The target is a toxin from Rhizobium.

Target sequence: MKKLVFSPSATSDIDQIYDYTEEKWGYERADDYVFALRDRCHALVKGIARGRKVNGIKRDYLALASGSHFIIYKDGAQTVTIIRILHQRMNIVAHL

Starting binder sequence: MSVLRQIKRAARKVGAHIAFSGNKSKRAKQILKEAEEVAEEAEEIAEEYGEDSEEAQEELEELLEELNELLEEIREIVENGQ

Folding the sequences together gives this model.
Amino acid sequence: MKKLVFSPSATSDIDQIYDYTEEKWGYERADDYVFALRDRCHALVKGIARGRKVNGIKRDYLALASGSHFIIYKDGAQTVTIIRILHQRMNIVAHL
Amino acid sequence: MSVLRQIKRAARKVGAHIAFSGNKSKRAKQILKEAEEVAEEAEEIAEEYGEDSEEAQEELEELLEELNELLEEIREIVENGQ
Repeated sequence: MKKLVFSPSATSDIDQIYDYTEEKWGYERADDYVFALRDRCHALVKGIARGRKVNGIKRDYLALASGSHFIIYKDGAQTVTIIRILHQRMNIVAHL
Repeated sequence: MSVLRQIKRAARKVGAHIAFSGNKSKRAKQILKEAEEVAEEAEEIAEEYGEDSEEAQEELEELLEELNELLEEIREIVENGQ
């Protein structure tokens, strides 16, 4: 099974998502939302989920939708690397 | 936002990083345990003195600083794959 790795930007994205979600909807909703994001990330490693290519860039990045966010990742031979977790209203290319 | 709320948020974020990474190292488990203990202590202080009291505020700020150090450490562990 592939190794799951997070970039520093992705860990910062997780912190910001938690802060925003908790402020808006409280601890229970924030936990549920972040738990769902986690499950989607692990589904990539298990081969249960697969994202789509990100248009407009040369790199081999993929995007998988989860709630109101896209999980931006690179699917390597031995490693799935989570690059960013961006809100769906963001311009993905501008934030990569 | 109150210092108590900040402490609780930071402790939950420690758990979130561990859950996201799937990191099961002894150090990650220790950090989680310490973060939970700090959050528990903060609640006890708030219940005893009232979270807005001068007595509670000084102690809660020290606990928040400790918890932020734990959060920073867990983020580094997750990023380095340790």

None of these binders has been made or tested, and all structures and binding effects are computed rather than measured.

## Candidate 1: R5E/K8N

In the binder's first helix, Arg5 hydrogen-bonds through its backbone to target Tyr27, and Lys8 rests against the same tyrosine. For binding to the target, R5E/K8N is predicted to be harmful. Neither new residue keeps a lasting contact. Losing the hold on Tyr27 may be responsible, though the two mutations cannot be separated here. The starting design remains the incumbent, the best so far.

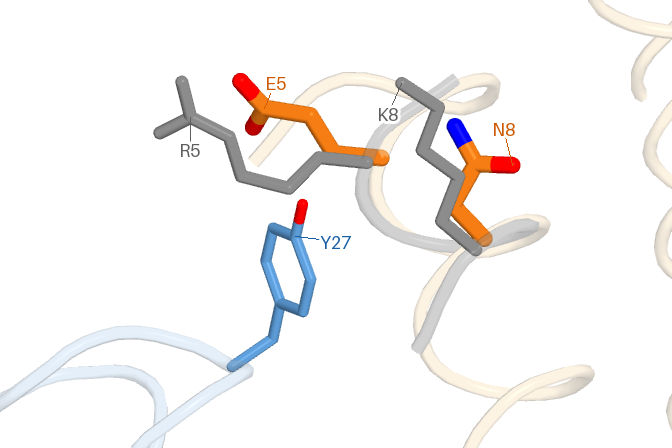
R5E/K8N beside target Tyr27, with old side chains gray, new ones orange and target residues blue. Only one of the repeated predictions is pictured each time, with dashes for its possible hydrogen bonds; a bond that most other predictions lack is treated as absent in the text.

## Candidate 2: R5K

This mutation changes only binder Arg5, the backbone partner of target Tyr27, and keeps its charge. When you put R5K into the binder, predicted affinity falls. Lys5 finds no stable partner, which suggests that positive charge alone cannot replace arginine here.

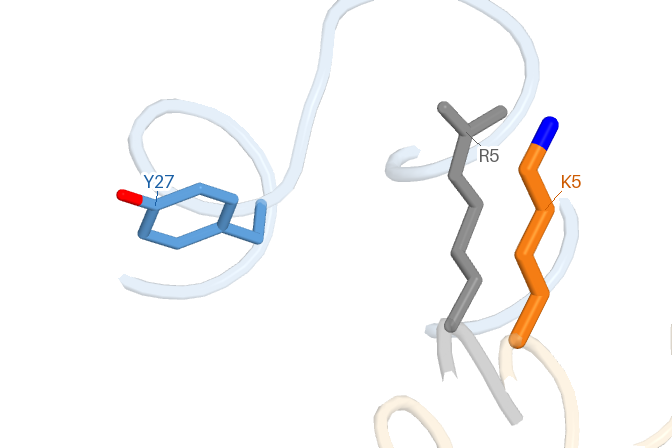
R5K near target Tyr27.

## Candidate 3: A16F/G81N

Binder Ala16, in the first helix, only grazes target Val34, while Gly81, in the binder's tail, has no lasting contact. A16F/G81N probably improves binding in the model and becomes the incumbent.

Phe16 lies against target Ile14, Tyr18, Val34 and Phe35, and the backbone of Asn81 hydrogen-bonds to target Lys3. Binder Gln82 gains target Val5 and Phe6, while binder Glu79 loses target Thr11. Covering a hydrophobic patch and securing the tail could both contribute.

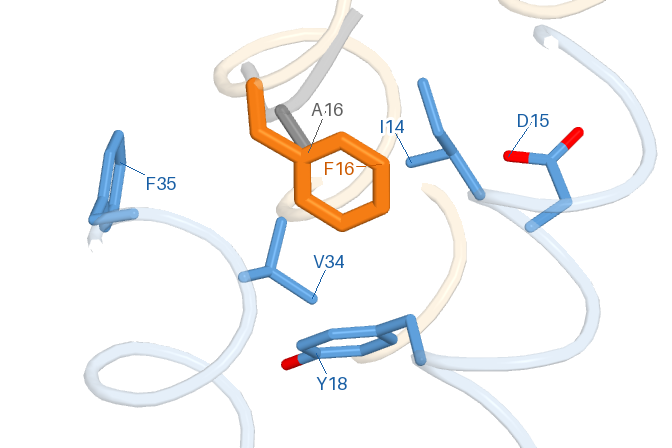
A16F among target Ile14, Asp15, Tyr18, Val34 and Phe35.

## Candidate 4: V78A

Val78, in the binder's third helix, makes no consistent contact with the target. The V78A mutation boosts predicted affinity and is carried forward. Ala78 forms a backbone-to-backbone hydrogen bond with target Phe6, and binder Arg75 and Glu79 regain hydrogen bonds to target Thr11. The smaller side chain plausibly lets this helix settle closer.

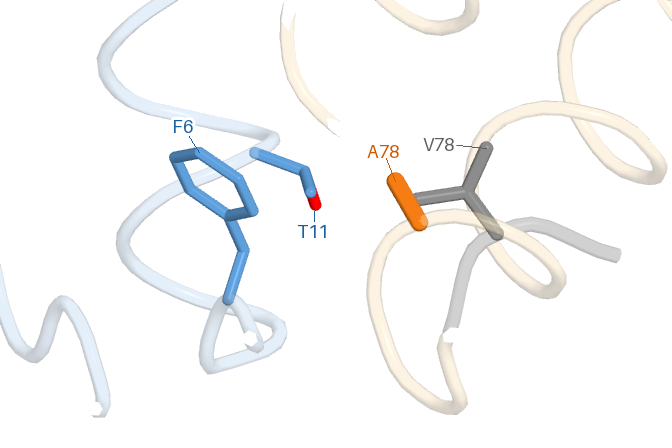
V78A beside target Phe6 and Thr11.

## Candidate 5: R9K/H17T

On the binder's first helix, Arg9 leans on target Tyr18 and forms salt bridges with Asp19, Glu22 and Glu23. Binder His17 touches target Thr11 and Ile14 and hydrogen-bonds to Asp15. The predicted outcome for R9K/H17T is a large loss of affinity.

Lys9 keeps only Tyr18 and Asp19, Thr17 loses contact, and the binder shifts on the target. Lysine probably spans the acidic cluster less well than arginine's broad guanidinium group, but losing His17 may matter too.

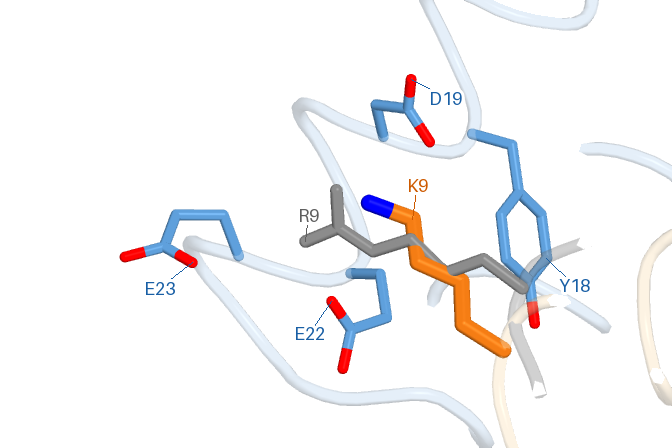
R9K facing target Tyr18, Asp19, Glu22 and Glu23.

## Candidate 6: F20T

Phe20, late in the binder's first helix, nestles among target Phe6, Ile14, Val34, Leu37, Arg38 and Cys41. With F20T, modelled binding is likely far worse than the incumbent's. Thr20 keeps a backbone hydrogen bond to target His42 but otherwise reaches only Phe6 and Arg38. A small polar side chain apparently leaves this largely hydrophobic pocket underfilled.

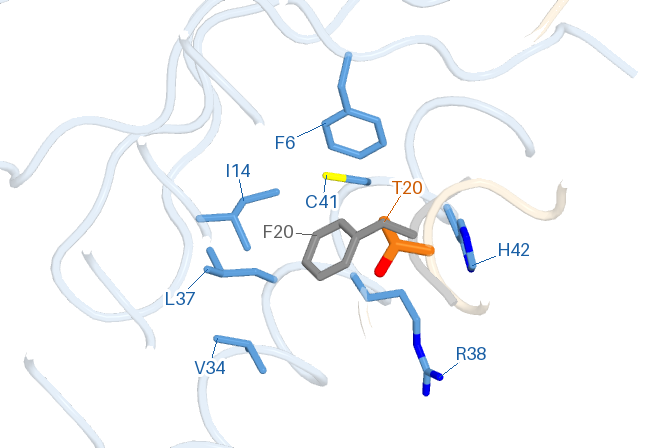
F20T among target Phe6, Ile14, Val34, Leu37, Arg38, Cys41 and His42.

## Candidate 7: F20T/V38I

The same replacement of the pocket residue Phe20 comes with a mutation of binder Val38, a second-helix residue without lasting target contact. For binding, F20T/V38I is predicted to be very harmful. Thr20 again misses most of the pocket, and Ile38 offers no contact in compensation.

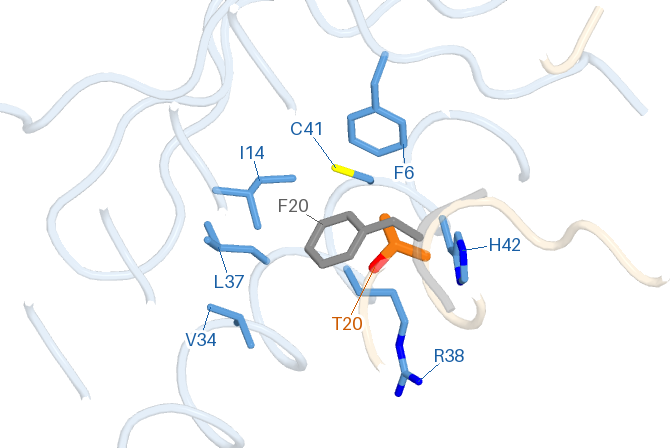
F20T with surrounding target residues, including Phe6, Leu37 and Arg38.

## Candidate 8: R9S/N81D

Binder Arg9 bridges the target's acidic cluster, and binder Asn81 now hydrogen-bonds to the backbone of target Leu4. When you put R9S/N81D into the binder, expected affinity falls sharply. Ser9 merely brushes target Tyr18 and Asp19, as Asp81 does target Lys3 and Val5. Serine lacks the reach and charge for salt bridges, a likely cost, although the lost tail bond may add to it.

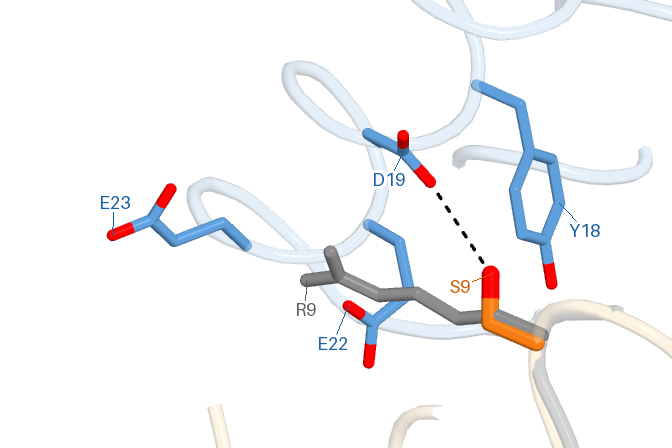
R9S facing target Tyr18, Asp19, Glu22 and Glu23.

## Candidate 9: F16I/K24S

Binder Phe16 contacts target Tyr18, Asp31, Val34 and Phe35, whereas Lys24, in a binder loop, has no regular partner. F16I/K24S probably improves computed binding and becomes the incumbent.

Ile16 keeps Tyr18, Val34 and Phe35 but gives up Asp31, and Ser24 stays unengaged. Binder Ala19 gains target Phe35, and binder Gln82 bonds to target Lys3. Isoleucine may fit the hydrophobic patch without crowding the aspartate, but its effect is not isolated from that of K24S.

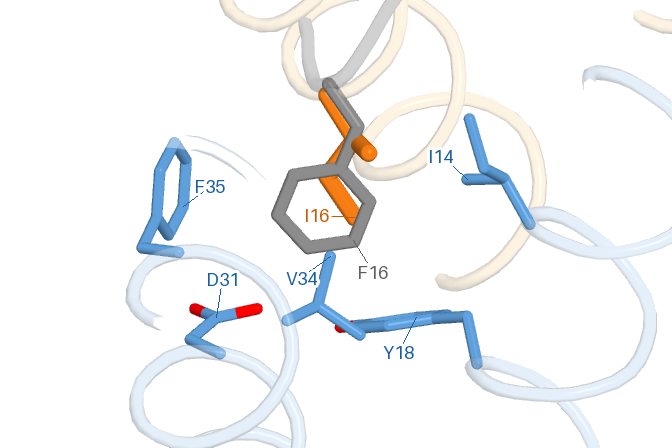
F16I among target Ile14, Tyr18, Asp31, Val34 and Phe35.

## Candidate 10: R75T

From the binder's third helix, Arg75 hydrogen-bonds to target Thr11, touches Ser12 and forms a salt bridge with Asp15. The R75T mutation compromises predicted affinity. Thr75 holds none of these partners, presumably because it is short and uncharged. New contacts from binder Gln82 to target Val5 and Phe6 do not appear to make up the difference.

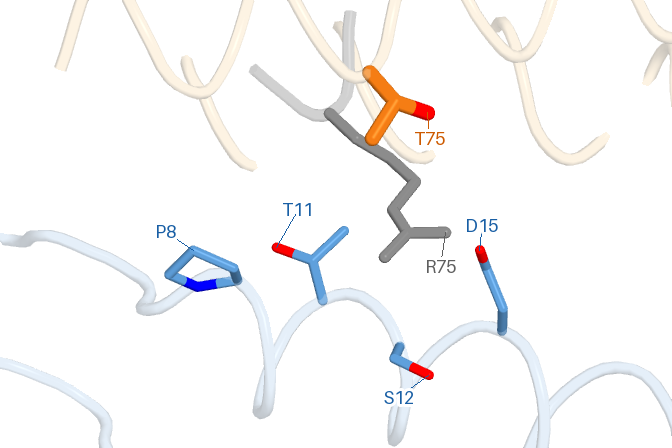
R75T near target Pro8, Thr11, Ser12 and Asp15.

## Candidate 11: A19T/G22L

Binder Ala19 rests on target Phe35 and bonds through its backbone to Arg38 and His42. Gly22, in the following binder loop, skims that histidine. The predicted outcome for A19T/G22L is essentially no change in affinity, so the incumbent stays.

Thr19 only leans on Arg38, while Leu22 reaches target Leu4, His42 and Val45. The binder's tail also loses its hydrogen bonds. Added packing and lost bonds may roughly cancel.

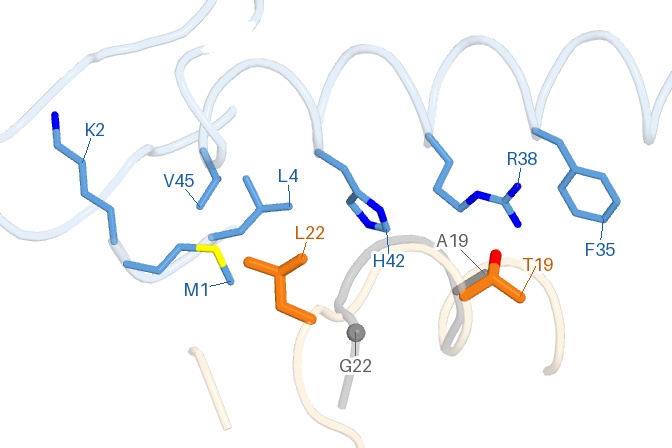
A19T/G22L with target residues including Leu4, Phe35, Arg38, His42 and Val45.

## Candidate 12: I16A/N81G

Binder Ile16 covers target Tyr18, Val34 and Phe35, and binder Asn81 bonds to the backbone of target Leu4. With I16A/N81G, modelled binding is likely much weaker than the incumbent's. Ala16 scarcely reaches its patch, and Gly81 only grazes target Lys3, Leu4 and Val5. Either lost hydrophobic packing or a looser tail could explain this.

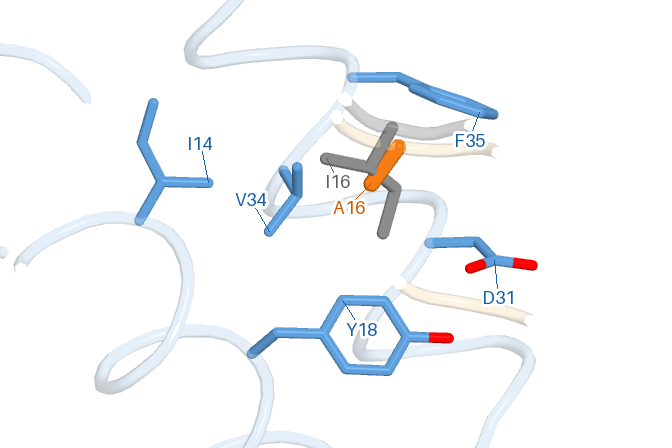
I16A among target Ile14, Tyr18, Asp31, Val34 and Phe35.

## Candidate 13: R75Q

Glutamine replaces binder Arg75, the partner of target Thr11, Ser12 and Asp15. In the model, R75Q probably impairs binding severely. Gln75 hardly meets Asp15, and binder His17 slips off target Thr11 and Ile14. As with threonine, the missing salt bridge is a likely cause, though the contacts do not clearly explain why glutamine fares worse.

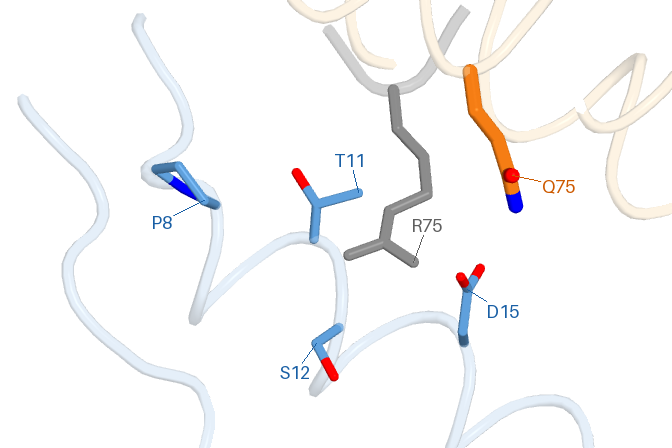
R75Q near target Pro8, Thr11, Ser12 and Asp15.

## Candidate 14: R12K/N81S

Arg12, in the binder's first helix, lies against target Tyr18 and Tyr27 and pairs with Asp31. Binder Asn81 holds the backbone of target Leu4. The R12K/N81S mutations compromise expected affinity.

Lys12 keeps Tyr18 and the salt bridge but loses Tyr27, and Ser81 lets go of Leu4. Arginine's flat end may suit the tyrosine rings better, but neither mutation is tested alone.

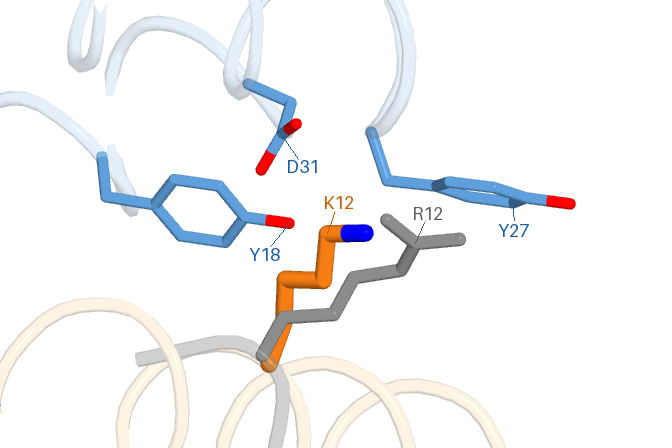
R12K beside target Tyr18, Tyr27 and Asp31.

## Candidate 15: G22Y/R75Q

Binder Gly22 lightly touches target His42, while binder Arg75 engages target Thr11, Ser12 and Asp15. For binding, G22Y/R75Q is predicted to be very harmful. Tyr22 settles against His42, and this time Gln75 touches Thr11 and hydrogen-bonds to Asp15. Since R75Q alone is similarly costly, a neutral hydrogen bond seems a poor substitute for the salt bridge.

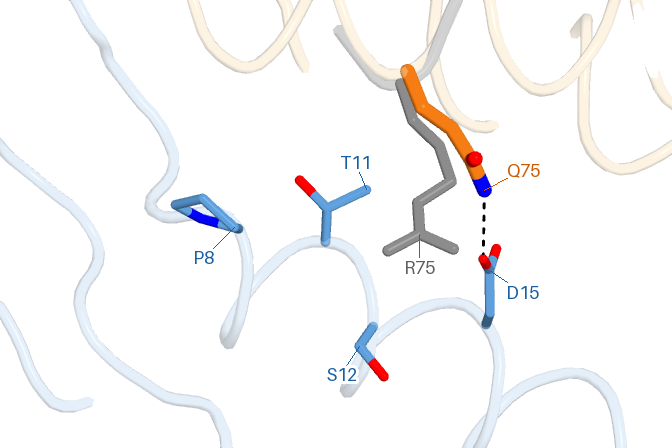
R75Q with target Pro8, Thr11, Ser12 and Asp15.

## Candidate 16: E61R/N81G

Glu61, in the binder's third helix, has no lasting target contact, and binder Asn81 bonds to target Leu4. When you put E61R/N81G into the binder, predicted affinity holds, and the incumbent is retained.

Arg61 finds no partner, and Gly81 loses the Leu4 bond. Unless E61R masks a loss, that bond is dispensable, which points to I16A as the main cost in candidate 12.

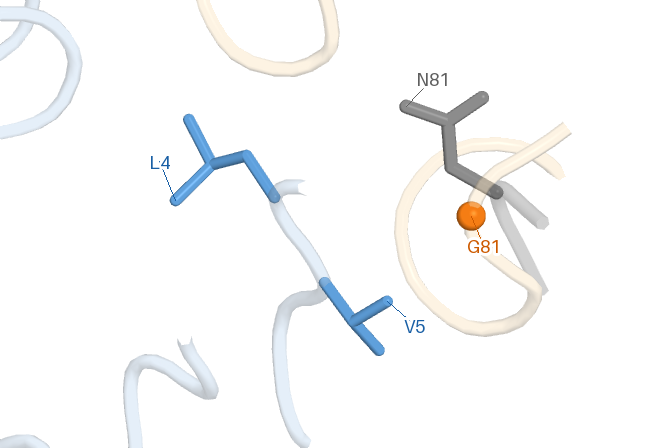
N81G beside target Leu4 and Val5.

## Candidate 17: R9H/A78L

Binder Arg9 pairs with target Asp19, Glu22 and Glu23, and binder Ala78 just brushes target Val5, Phe6 and Thr11. R9H/A78L probably impairs computed binding greatly.

His9 keeps target Tyr18 and hydrogen-bonds to Asp19 but forms no salt bridge. Leu78 presses on Phe6 and Thr11, while binder Ala19 loses its backbone bonds. Lost charge pairing could be responsible, as could bulk at a position where alanine outperforms valine.

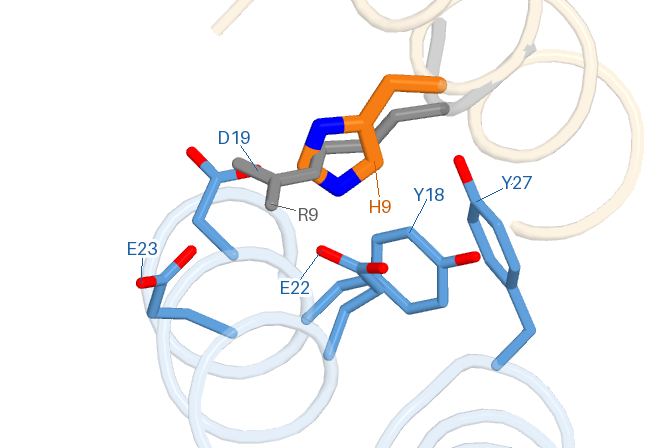
R9H facing target Tyr18, Asp19, Glu22, Glu23 and Tyr27.

## Candidate 18: G22L/E79Q

Binder Gly22 skims target His42, and Glu79, in the binder's third helix, touches target Pro8 and hydrogen-bonds to Thr11. With G22L/E79Q, modelled binding is likely about equal to that of the incumbent, which stays.

Leu22 adds target Leu4 and His42, though binder Ala19 loses target Phe35 and Arg38. Gln79 preserves Pro8 and the Thr11 bond, suggesting that this position needs no negative charge.

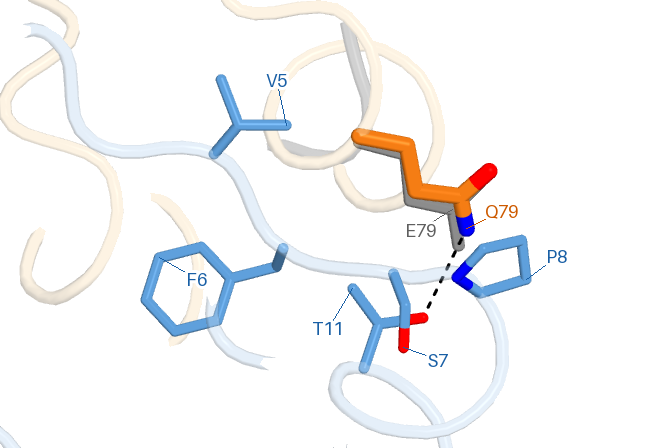
E79Q near target Val5, Phe6, Ser7, Pro8 and Thr11.

## Candidate 19: R75L/E79K

Binder Arg75 and Glu79 both hydrogen-bond to target Thr11, and Arg75 also pairs with target Asp15. For binding, R75L/E79K is predicted to be harmful. Leu75 only grazes Thr11, and Lys79 has no stable contact. Losing the third helix's polar attachments is the likely reason, with each mutation's share unknown.

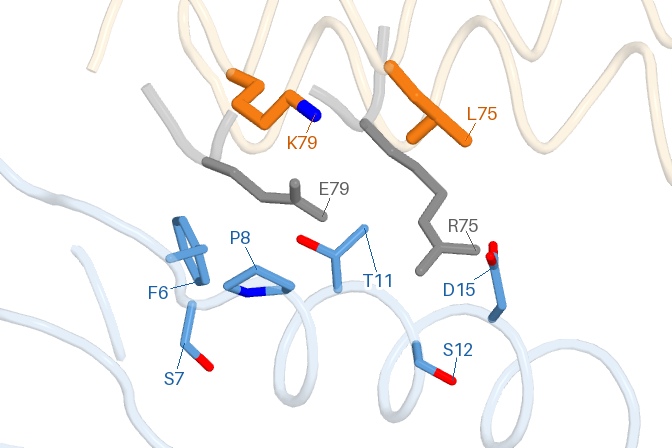
R75L/E79K near target Phe6, Ser7, Pro8, Thr11, Ser12 and Asp15.

## What the target wants

The best design overall is candidate 9, which differs from the start by A16I/K24S/V78A/G81N. It is predicted to bind far better than the start, and its interface is modelled with confidence.

Final binder sequence: MSVLRQIKRAARKVGIHIAFSGNSSKRAKQILKEAEEVAEEAEEIAEEYGEDSEEAQEELEELLEELNELLEEIREIAENNQ

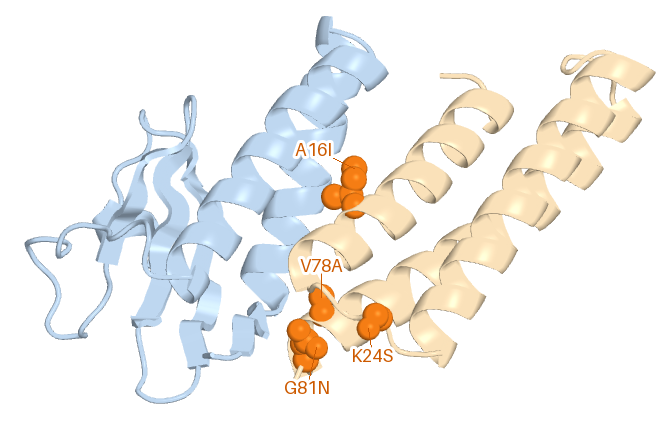
The final complex, with the target pale blue, the binder pale orange and side chains that differ from the start as orange spheres.

The predictions favor a hydrophobic center on the binder's first helix. Phenylalanine at position 20 fills the pocket around target Phe6, Ile14 and Leu37, and a substantial nonpolar residue at 16, such as isoleucine, covers target Tyr18, Val34 and Phe35.

Around this center they favor arginines facing the target's acidic residues. Single mutations support binder Arg75, opposite target Asp15, and binder Arg5, which pairs with target Glu22 in the final design. Support for binder Arg9 at the acidic cluster, Arg12 at target Asp31 and His17 at target Asp15 comes only from paired mutations.

Binder position 78 appears best kept small, while 22 and 81 seem more permissive and 79 appears to accept glutamine. The changes to avoid, by these predictions, are small residues at 16 or 20, added bulk at 78, and replacement of the interface arginines, even by lysine.